Side-chain requirements for a minibinder against bacterial CheD

The target is a bacterial protein annotated as a probable chemoreceptor glutamine deamidase, CheD, and the sequence used here may be a single domain of it.

Target sequence: MKRVVGVADMAISNKPEEVLITYSLGSCIAVIIYDPYVKAGGMLHYMLPESSMDKEKARKNPSMFADSGISSLFKQSYQLGARKENLIVKAVGGAQILDENGVFNIGKRNYLAMRKIFWRNNVMVTAEHVGGSVNRTVRLEMSTGRVFVKISGLGEIEL

The site spans strands bearing Ala8, Tyr23 and Ser24, helices bearing Met53, Lys57, Lys60, Met64, Ile106 and Arg109, and loops that include Val7, Gly26, Ser27, Met47, Phe65, Leu98 and Phe104. The binder, 92 residues long, meets it mainly with its first two helices.

Starting binder sequence: NAEEEFMFDILSTLLKYLLKQGKEFGFSKEEVEKTFKKMLKEMGDSYEEGDDDYSKAFKKAAKYFLKKLDDDDDDFEFFLDDDDDDKKKKKK

Folding the sequences together gives this model.
Amino acid sequence: MKRVVGVADMAISNKPEEVLITYSLGSCIAVIIYDPYVKAGGMLHYMLPESSMDKEKARKNPSMFADSGISSLFKQSYQLGARKENLIVKAVGGAQILDENGVFNIGKRNYLAMRKIFWRNNVMVTAEHVGGSVNRTVRLEMSTGRVFVKISGLGEIEL
Amino acid sequence: NAEEEFMFDILSTLLKYLLKQGKEFGFSKEEVEKTFKKMLKEMGDSYEEGDDDYSKAFKKAAKYFLKKLDDDDDDFEFFLDDDDDDKKKKKK
Repeated sequence: MKRVVGVADMAISNKPEEVLITYSLGSCIAVIIYDPYVKAGGMLHYMLPESSMDKEKARKNPSMFADSGISSLFKQSYQLGARKENLIVKAVGGAQILDENGVFNIGKRNYLAMRKIFWRNNVMVTAEHVGGSVNRTVRLEMSTGRVFVKISGLGEIEL
Repeated sequence: NAEEEFMFDILSTLLKYLLKQGKEFGFSKEEVEKTFKKMLKEMGDSYEEGDDDYSKAFKKAAKYFLKKLDDDDDDFEFFLDDDDDDKKKKKK
């Protein structure tokens, strides 16, 4: 059963029949976490790097921003029994699609924000498919914790 | 409705970010508008999985903010208006 994660949104699950999926990642980033011991995890699709630019919006919807969204994603996974030391973390997105001049570099800014957050919190990202100029669709199978990335012209790979 | 409020919050926040970056780095209104349109395309592609309430809310909000940004009033308005629908829907 597919659960779609939209822009500035997240899903948390421990139901083995569920597949978390987010479509057409451009400059946004999907962060995927999974604890294989309790088979719980989630997917976050954030669009902007820092909540400091609008703290009220971050309070209403933490998933808009890397810092508030990643914090919320991990904390909600803990409520399902996940443990930080057991979480496998993967990231997808951060492309520079339709920004030929690279003027704003939003994809790169989103990626660097994530790396800073994880570095400060001693979290290892075990696999990434980031950057470039391609659209990506990513899914997390809750039964297995396996993550698959579909890339235009290259088919689907396991991350 | 709740889906429209969610989308307006997302898109107003995105536009606010782009305008702030544009002023900070001296980018033109055209560069801000072009980037906003690209981001809207990316987000619209993410909602193409049918005509649910979020997809419809996104299209309404995107149309509104594109109209506001494309207005030829010459000011790079720093204040985004999050007021009720009456002002946002008035075209003429």

All structures and binding effects described here are computed, and none is measured. Each design is made from the running best and compared with it, and mutations always refer to the binder.

1. With Q21P, the design ranks far worse than the starting binder. Gln21, in helix 1, rests against the target's Phe104 and hydrogen-bonds to Arg109, whereas proline holds no lasting contact. A new hydrogen bond from the binder's Tyr17 to Arg109 does not compensate. Proline lacks a backbone NH, so it probably disturbs the helix as well.

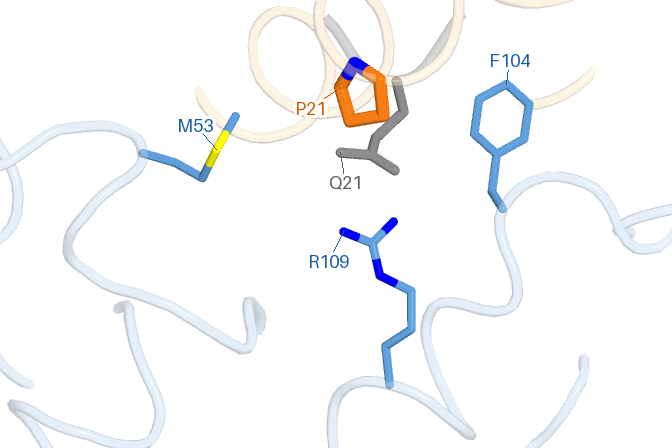
Q21P beside the target's Met53, Phe104 and Arg109, with the old side chain in gray, the new one in orange and target residues in blue. Dashes in these pictures mark polar contacts in a single prediction; only those that persist from model to model count as bonds in the text.

2. The modelled interface deteriorates sharply with L18V. Leu18, in helix 1, packs against the target's Phe104, but the valine variant cannot be placed on the target with confidence. Valine is shorter and branches next to the backbone, so it may fail to reach the ring and may suit the helix less well.

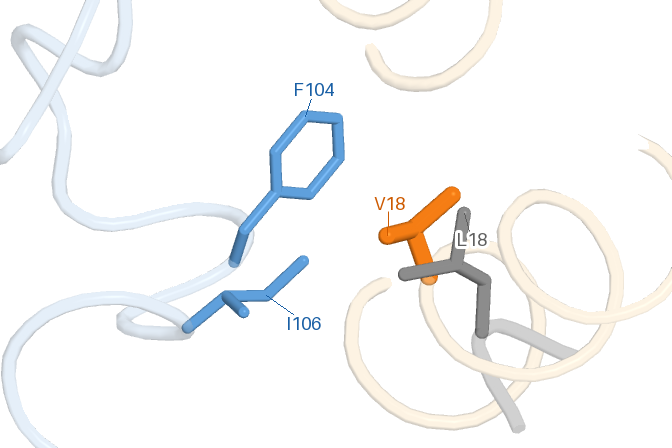
L18V with the target's Phe104 and Ile106.

3. E42Y ranks far worse. Glu42, in helix 2, lies against the target's Gly26 and hydrogen-bonds to Ser27, including its backbone. No reliable binding arrangement emerges for tyrosine. A bulky aromatic ring is presumably a poor substitute for a carboxylate that accepts hydrogen bonds from this loop.

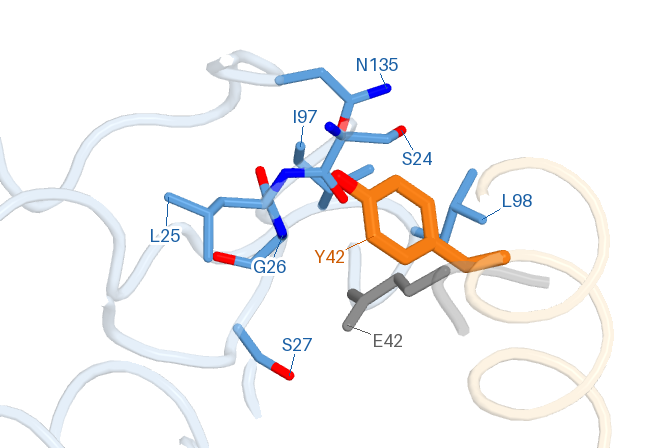
E42Y, superimposed on the earlier design's pose, near the target's Gly26, Ser27, Ile97 and Leu98.

4. L69I leaves the ranking essentially unchanged. The position is in helix 3, and neither leucine nor its isomer keeps contact with the target, which is consistent with a neutral exchange. The starting binder remains the running best.

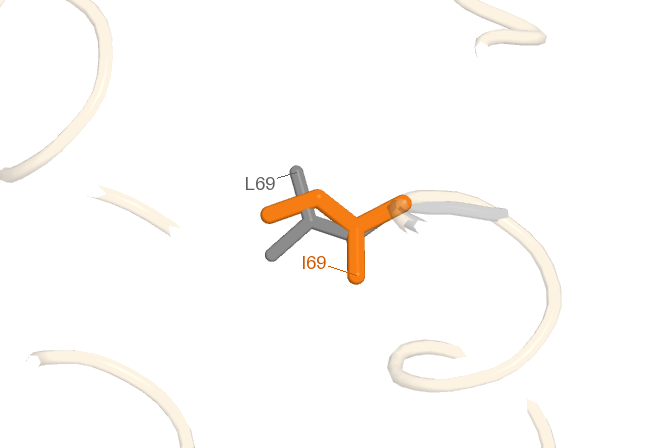
L69I, with no target residue near enough to be drawn.

5. E42M causes a large deterioration in the modelled interface. The model is again unsure where the binder sits. Methionine is flexible and close to glutamate in size, but is uncharged and ill-equipped to reproduce the hydrogen bonds to the target's Ser27. Taken with tyrosine, this suggests that the loop needs a polar partner and that a hydrophobic filler will not serve.

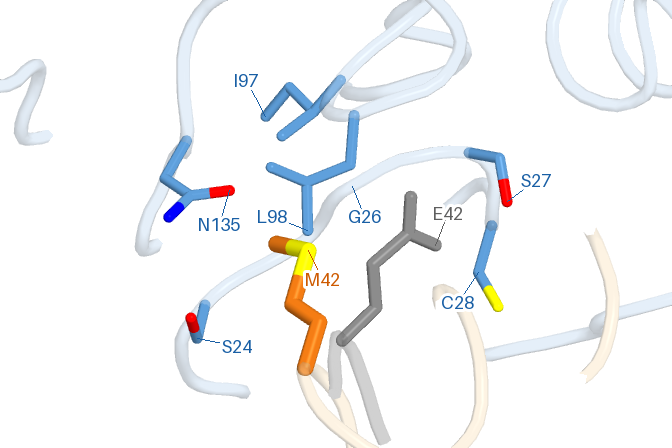
E42M, superimposed on the earlier design's pose, near the target's Ser24, Gly26, Ser27 and Cys28.

6. The F6L design ranks worse. Phe6, in helix 1, only grazes the target's Val7, Ala8 and Asn61, and leucine brushes Asn61 alone. Elsewhere, the binder's Ile10 gains packing on Val7, while its Glu42 and Ser46 pick up contacts with Ser24. These gains leave the decline unexplained, although the larger ring may help to fill the edge of the interface.

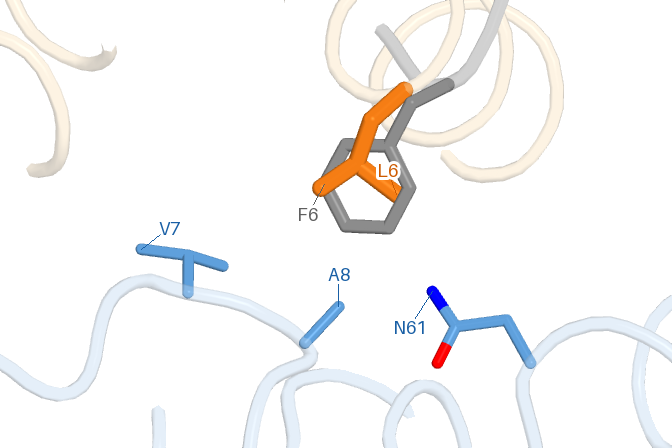
F6L with the target's Val7, Ala8 and Asn61.

7. D9P ranks far worse. Asp9, in helix 1, forms salt bridges with the target's Lys57 and Lys60, while proline makes only a glancing contact with Lys57. The binder's Thr13, Leu14 and Phe25 find new contacts, but its Phe27 leaves Phe104, and its Glu42 loses both the packing on Gly26 and the bond to the Ser27 backbone. Such distant changes suggest that a distorted helix adds to the cost of losing the charge.

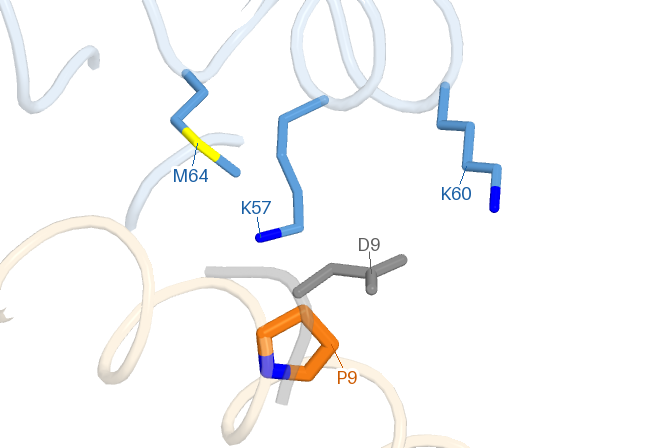
D9P with the target's Lys57, Lys60 and Met64.

8. Under D45S, the modelled interface deteriorates. Asp45, in helix 2, has only slight contact with the target's Ser24 and Asn135. Serine forms a hydrogen bond to Ser24, but the binder's Tyr47 stops packing on Val7. The new bond may be worth less than the lost packing, since a hydroxyl that bonds to the target must give up a similar bond to water.

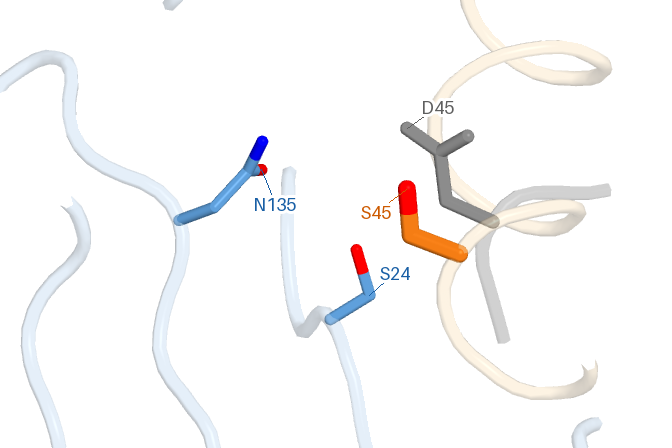
D45S with the target's Ser24 and Asn135.

9. T13V improves the modelled interface and becomes the running best. Thr13, in helix 1, packs against the target's Met64 and Phe65. Valine keeps these contacts and adds Met47 and Lys57. The two side chains have almost the same shape, with a methyl replacing the hydroxyl, so the gain probably comes from presenting a wholly nonpolar surface to a largely hydrophobic patch.

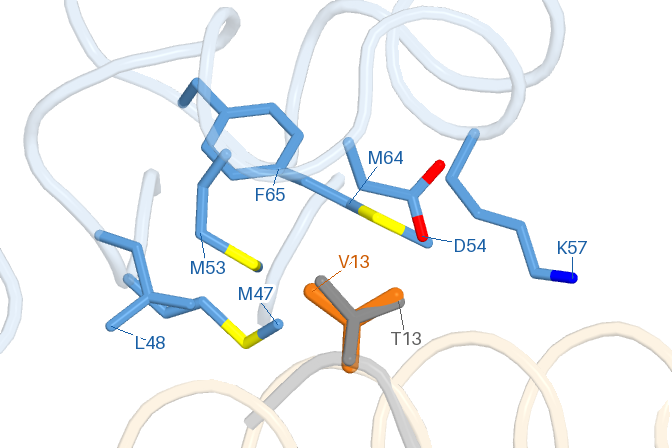
T13V among the target's Met47, Lys57, Met64 and Phe65.

10. L18M, made on the T13V background, ranks far worse. Methionine retains leucine's contact with the target's Phe104 and also reaches Ile106, but the binder shifts position. Its Phe6, Ile10 and Leu14 gain packing, while its Glu5 and Asp9 lose their salt bridges to Lys60 and its Phe27 comes away from Phe104. As both a shorter and a longer hydrophobic residue fare badly, leucine's particular shape seems to set how the helix sits.

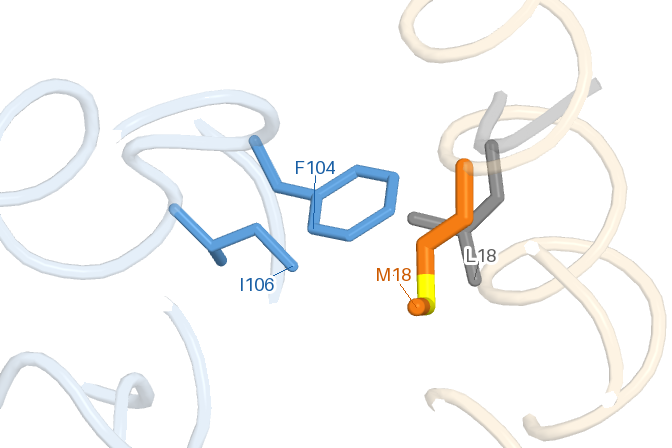
L18M with the target's Phe104 and Ile106.

11. A large deterioration in the modelled interface follows V13S. Serine hydrogen-bonds to the target's Lys57 and still touches Met64, but gives up valine's packing on Met47 and Phe65. Elsewhere, the binder's Ser46 gains contact with Ser24, while the links from its Glu5 to Lys60, Lys16 to Met53 and Glu42 to the Ser27 backbone disappear. Valine, threonine and serine thus rank in order of hydrophobicity, which suggests that nonpolar packing matters more here than hydrogen bonding.

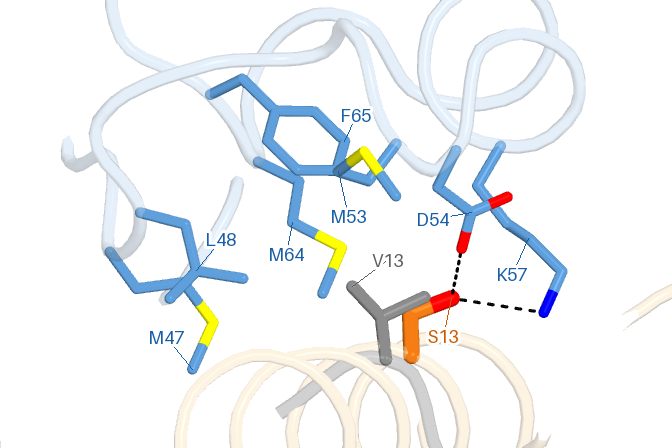
V13S among the target's Met47, Lys57, Met64 and Phe65.

12. The M43P design ranks far worse. Met43, in helix 2, packs against the target's Val7, and with proline the prediction settles on no dependable complex. Besides removing a long hydrophobic side chain, proline probably kinks the helix next to the binder's Glu42. This mutation cannot separate the two effects.

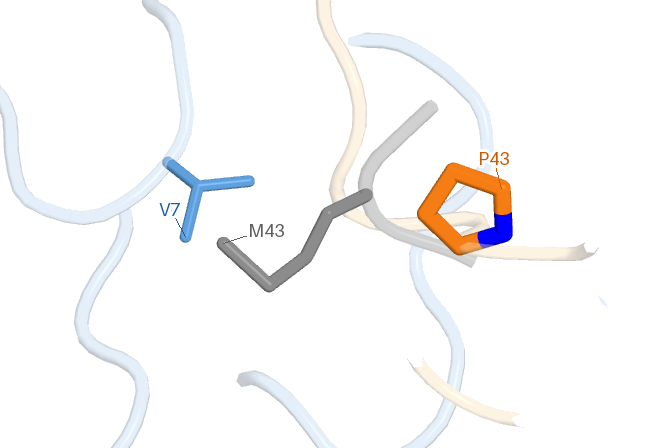
M43P, superimposed on the earlier design's pose, beside the target's Val7.

13. Q21E makes no appreciable difference to the ranking and is not carried forward. Glutamate packs on the target's Phe104 as glutamine does, and turns the hydrogen bond with Arg109 into a salt bridge. The cost of stripping water from the charges may cancel their attraction. In contrast to proline, both residues preserve the helix and the contact with the ring.

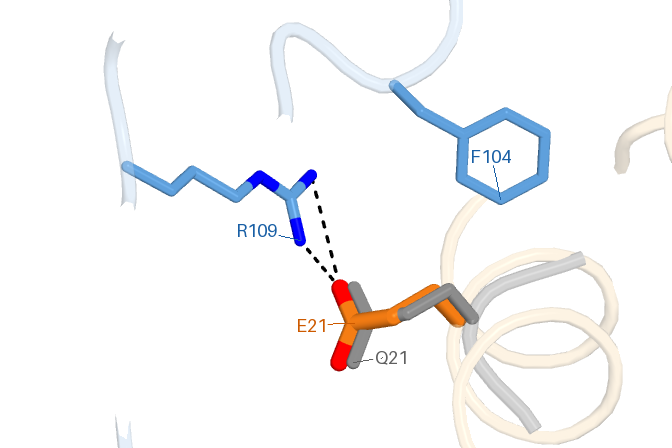
Q21E with the target's Phe104 and Arg109.

14. With G44K, the design ranks better, and the mutation joins T13V in the running best. Neither glycine nor lysine at this helix 2 position holds any contact with the target, so direct interactions do not account for the gain. Lysine favors a helix far more than glycine does, and may steady the segment carrying the binder's Glu42, Met43, Ser46 and Tyr47.

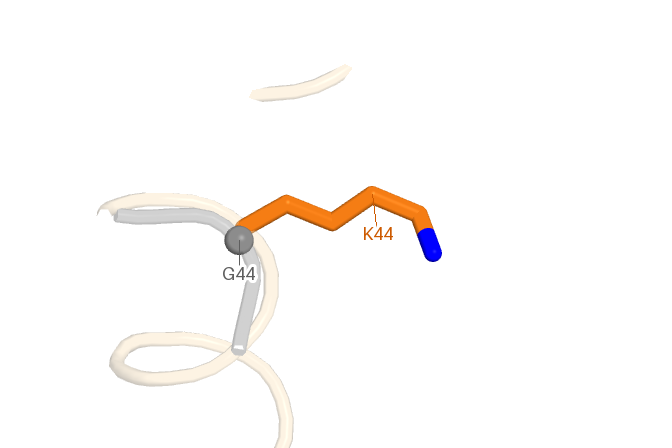
G44K, with no target residue within drawing range.

15. K38Y ranks about level with the running best and is not retained. In that background, Lys38 of helix 2 packs on the target's Leu98 and hydrogen-bonds to its backbone. Tyrosine gives up the bond but packs against both Ile97 and Leu98. The broader hydrophobic contact appears to offset the lost polar one.

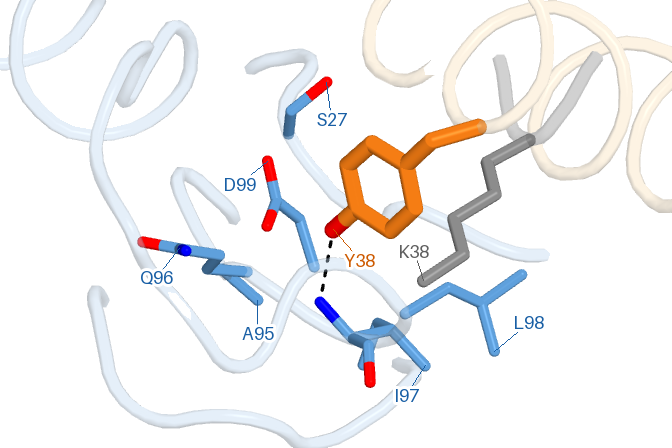
K38Y beside the target's Ile97, Leu98 and Asp99.

16. The modelled interface deteriorates with D9Q. Asp9 here packs against the target's Lys57 and forms a salt bridge with Lys60, whereas neutral glutamine only skims them. The binder's Phe6 gains Ala8, but its Glu5 loses the salt bridge to Lys60, and its Val13 and Tyr47 lose packing on Met53 and Gly6, respectively. Because glutamine is comfortable in a helix, this result points to the negative charge more clearly than the proline mutation does.

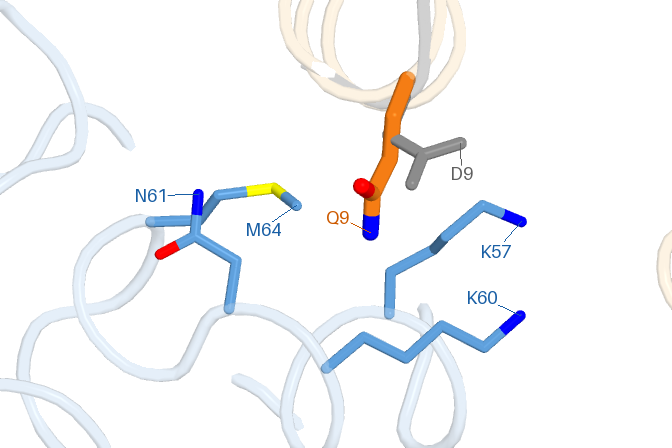
D9Q with the target's Lys57, Lys60, Asn61 and Met64.

17. F27A ranks better and becomes the running best. Phe27, in the loop between helices 1 and 2, packs against the target's Val103 and Phe104, which alanine hardly reaches. The hydrogen bonds from the binder's Tyr17 and Gln21 to Arg109 are lost too, so the contacts do not explain the improvement. A smaller side chain may relieve crowding in the loop, but that is conjecture.

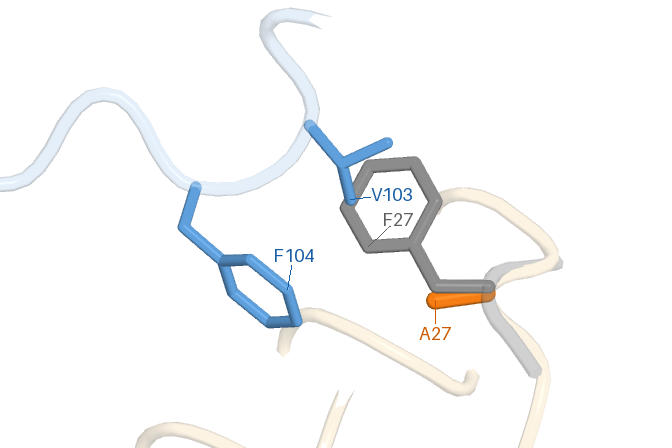
F27A with the target's Val103 and Phe104.

The best design overall is T13V/F27A/G44K. It ranks far better than the starting binder and its interface is predicted with confidence, although whether it actually binds is unknown.

Final binder sequence: NAEEEFMFDILSVLLKYLLKQGKEFGASKEEVEKTFKKMLKEMKDSYEEGDDDYSKAFKKAAKYFLKKLDDDDDDFEFFLDDDDDDKKKKKK

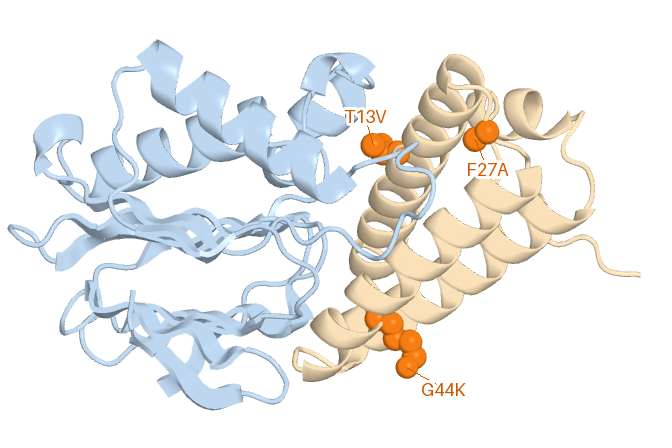
The final complex, with the target in pale blue, the binder in pale orange and the side chains that differ from the start as orange spheres.

Along helix 1, the predictions favor acidic residues facing the target's lysines and closely fitted hydrophobic residues facing its nonpolar surface. The binder's Asp9 pairs with Lys60, as does the unvaried Glu5. Position 13 is best served by valine, which in the final model packs among the target's Met53, Asp54, Lys57, Met64 and Phe65. Position 18 prefers leucine against Phe104, and position 21 accepts glutamine or glutamate beside the same ring.

Along helix 2, the predictions favor glutamate at position 42 to hydrogen-bond with the target's Ser27, methionine over proline at 43 against Val7, and either lysine or tyrosine at 38 against Leu98. The binder's Ile10, Lys16, Tyr17, Met39, Ser46 and Tyr47 also contribute contacts, but their preferences are untested. At positions with little or no contact, the model prefers lysine to glycine at 44, alanine to phenylalanine at 27, and the original Phe6 and Asp45.

The changes to avoid, on these predictions, are proline within the contacting helices, a neutral residue at 9, a small polar residue at 13, a shorter or longer side chain at 18, and a hydrophobic or aromatic replacement at 42. An added hydrogen bond or packing contact is not in itself a predicted gain, particularly when established contacts are lost elsewhere.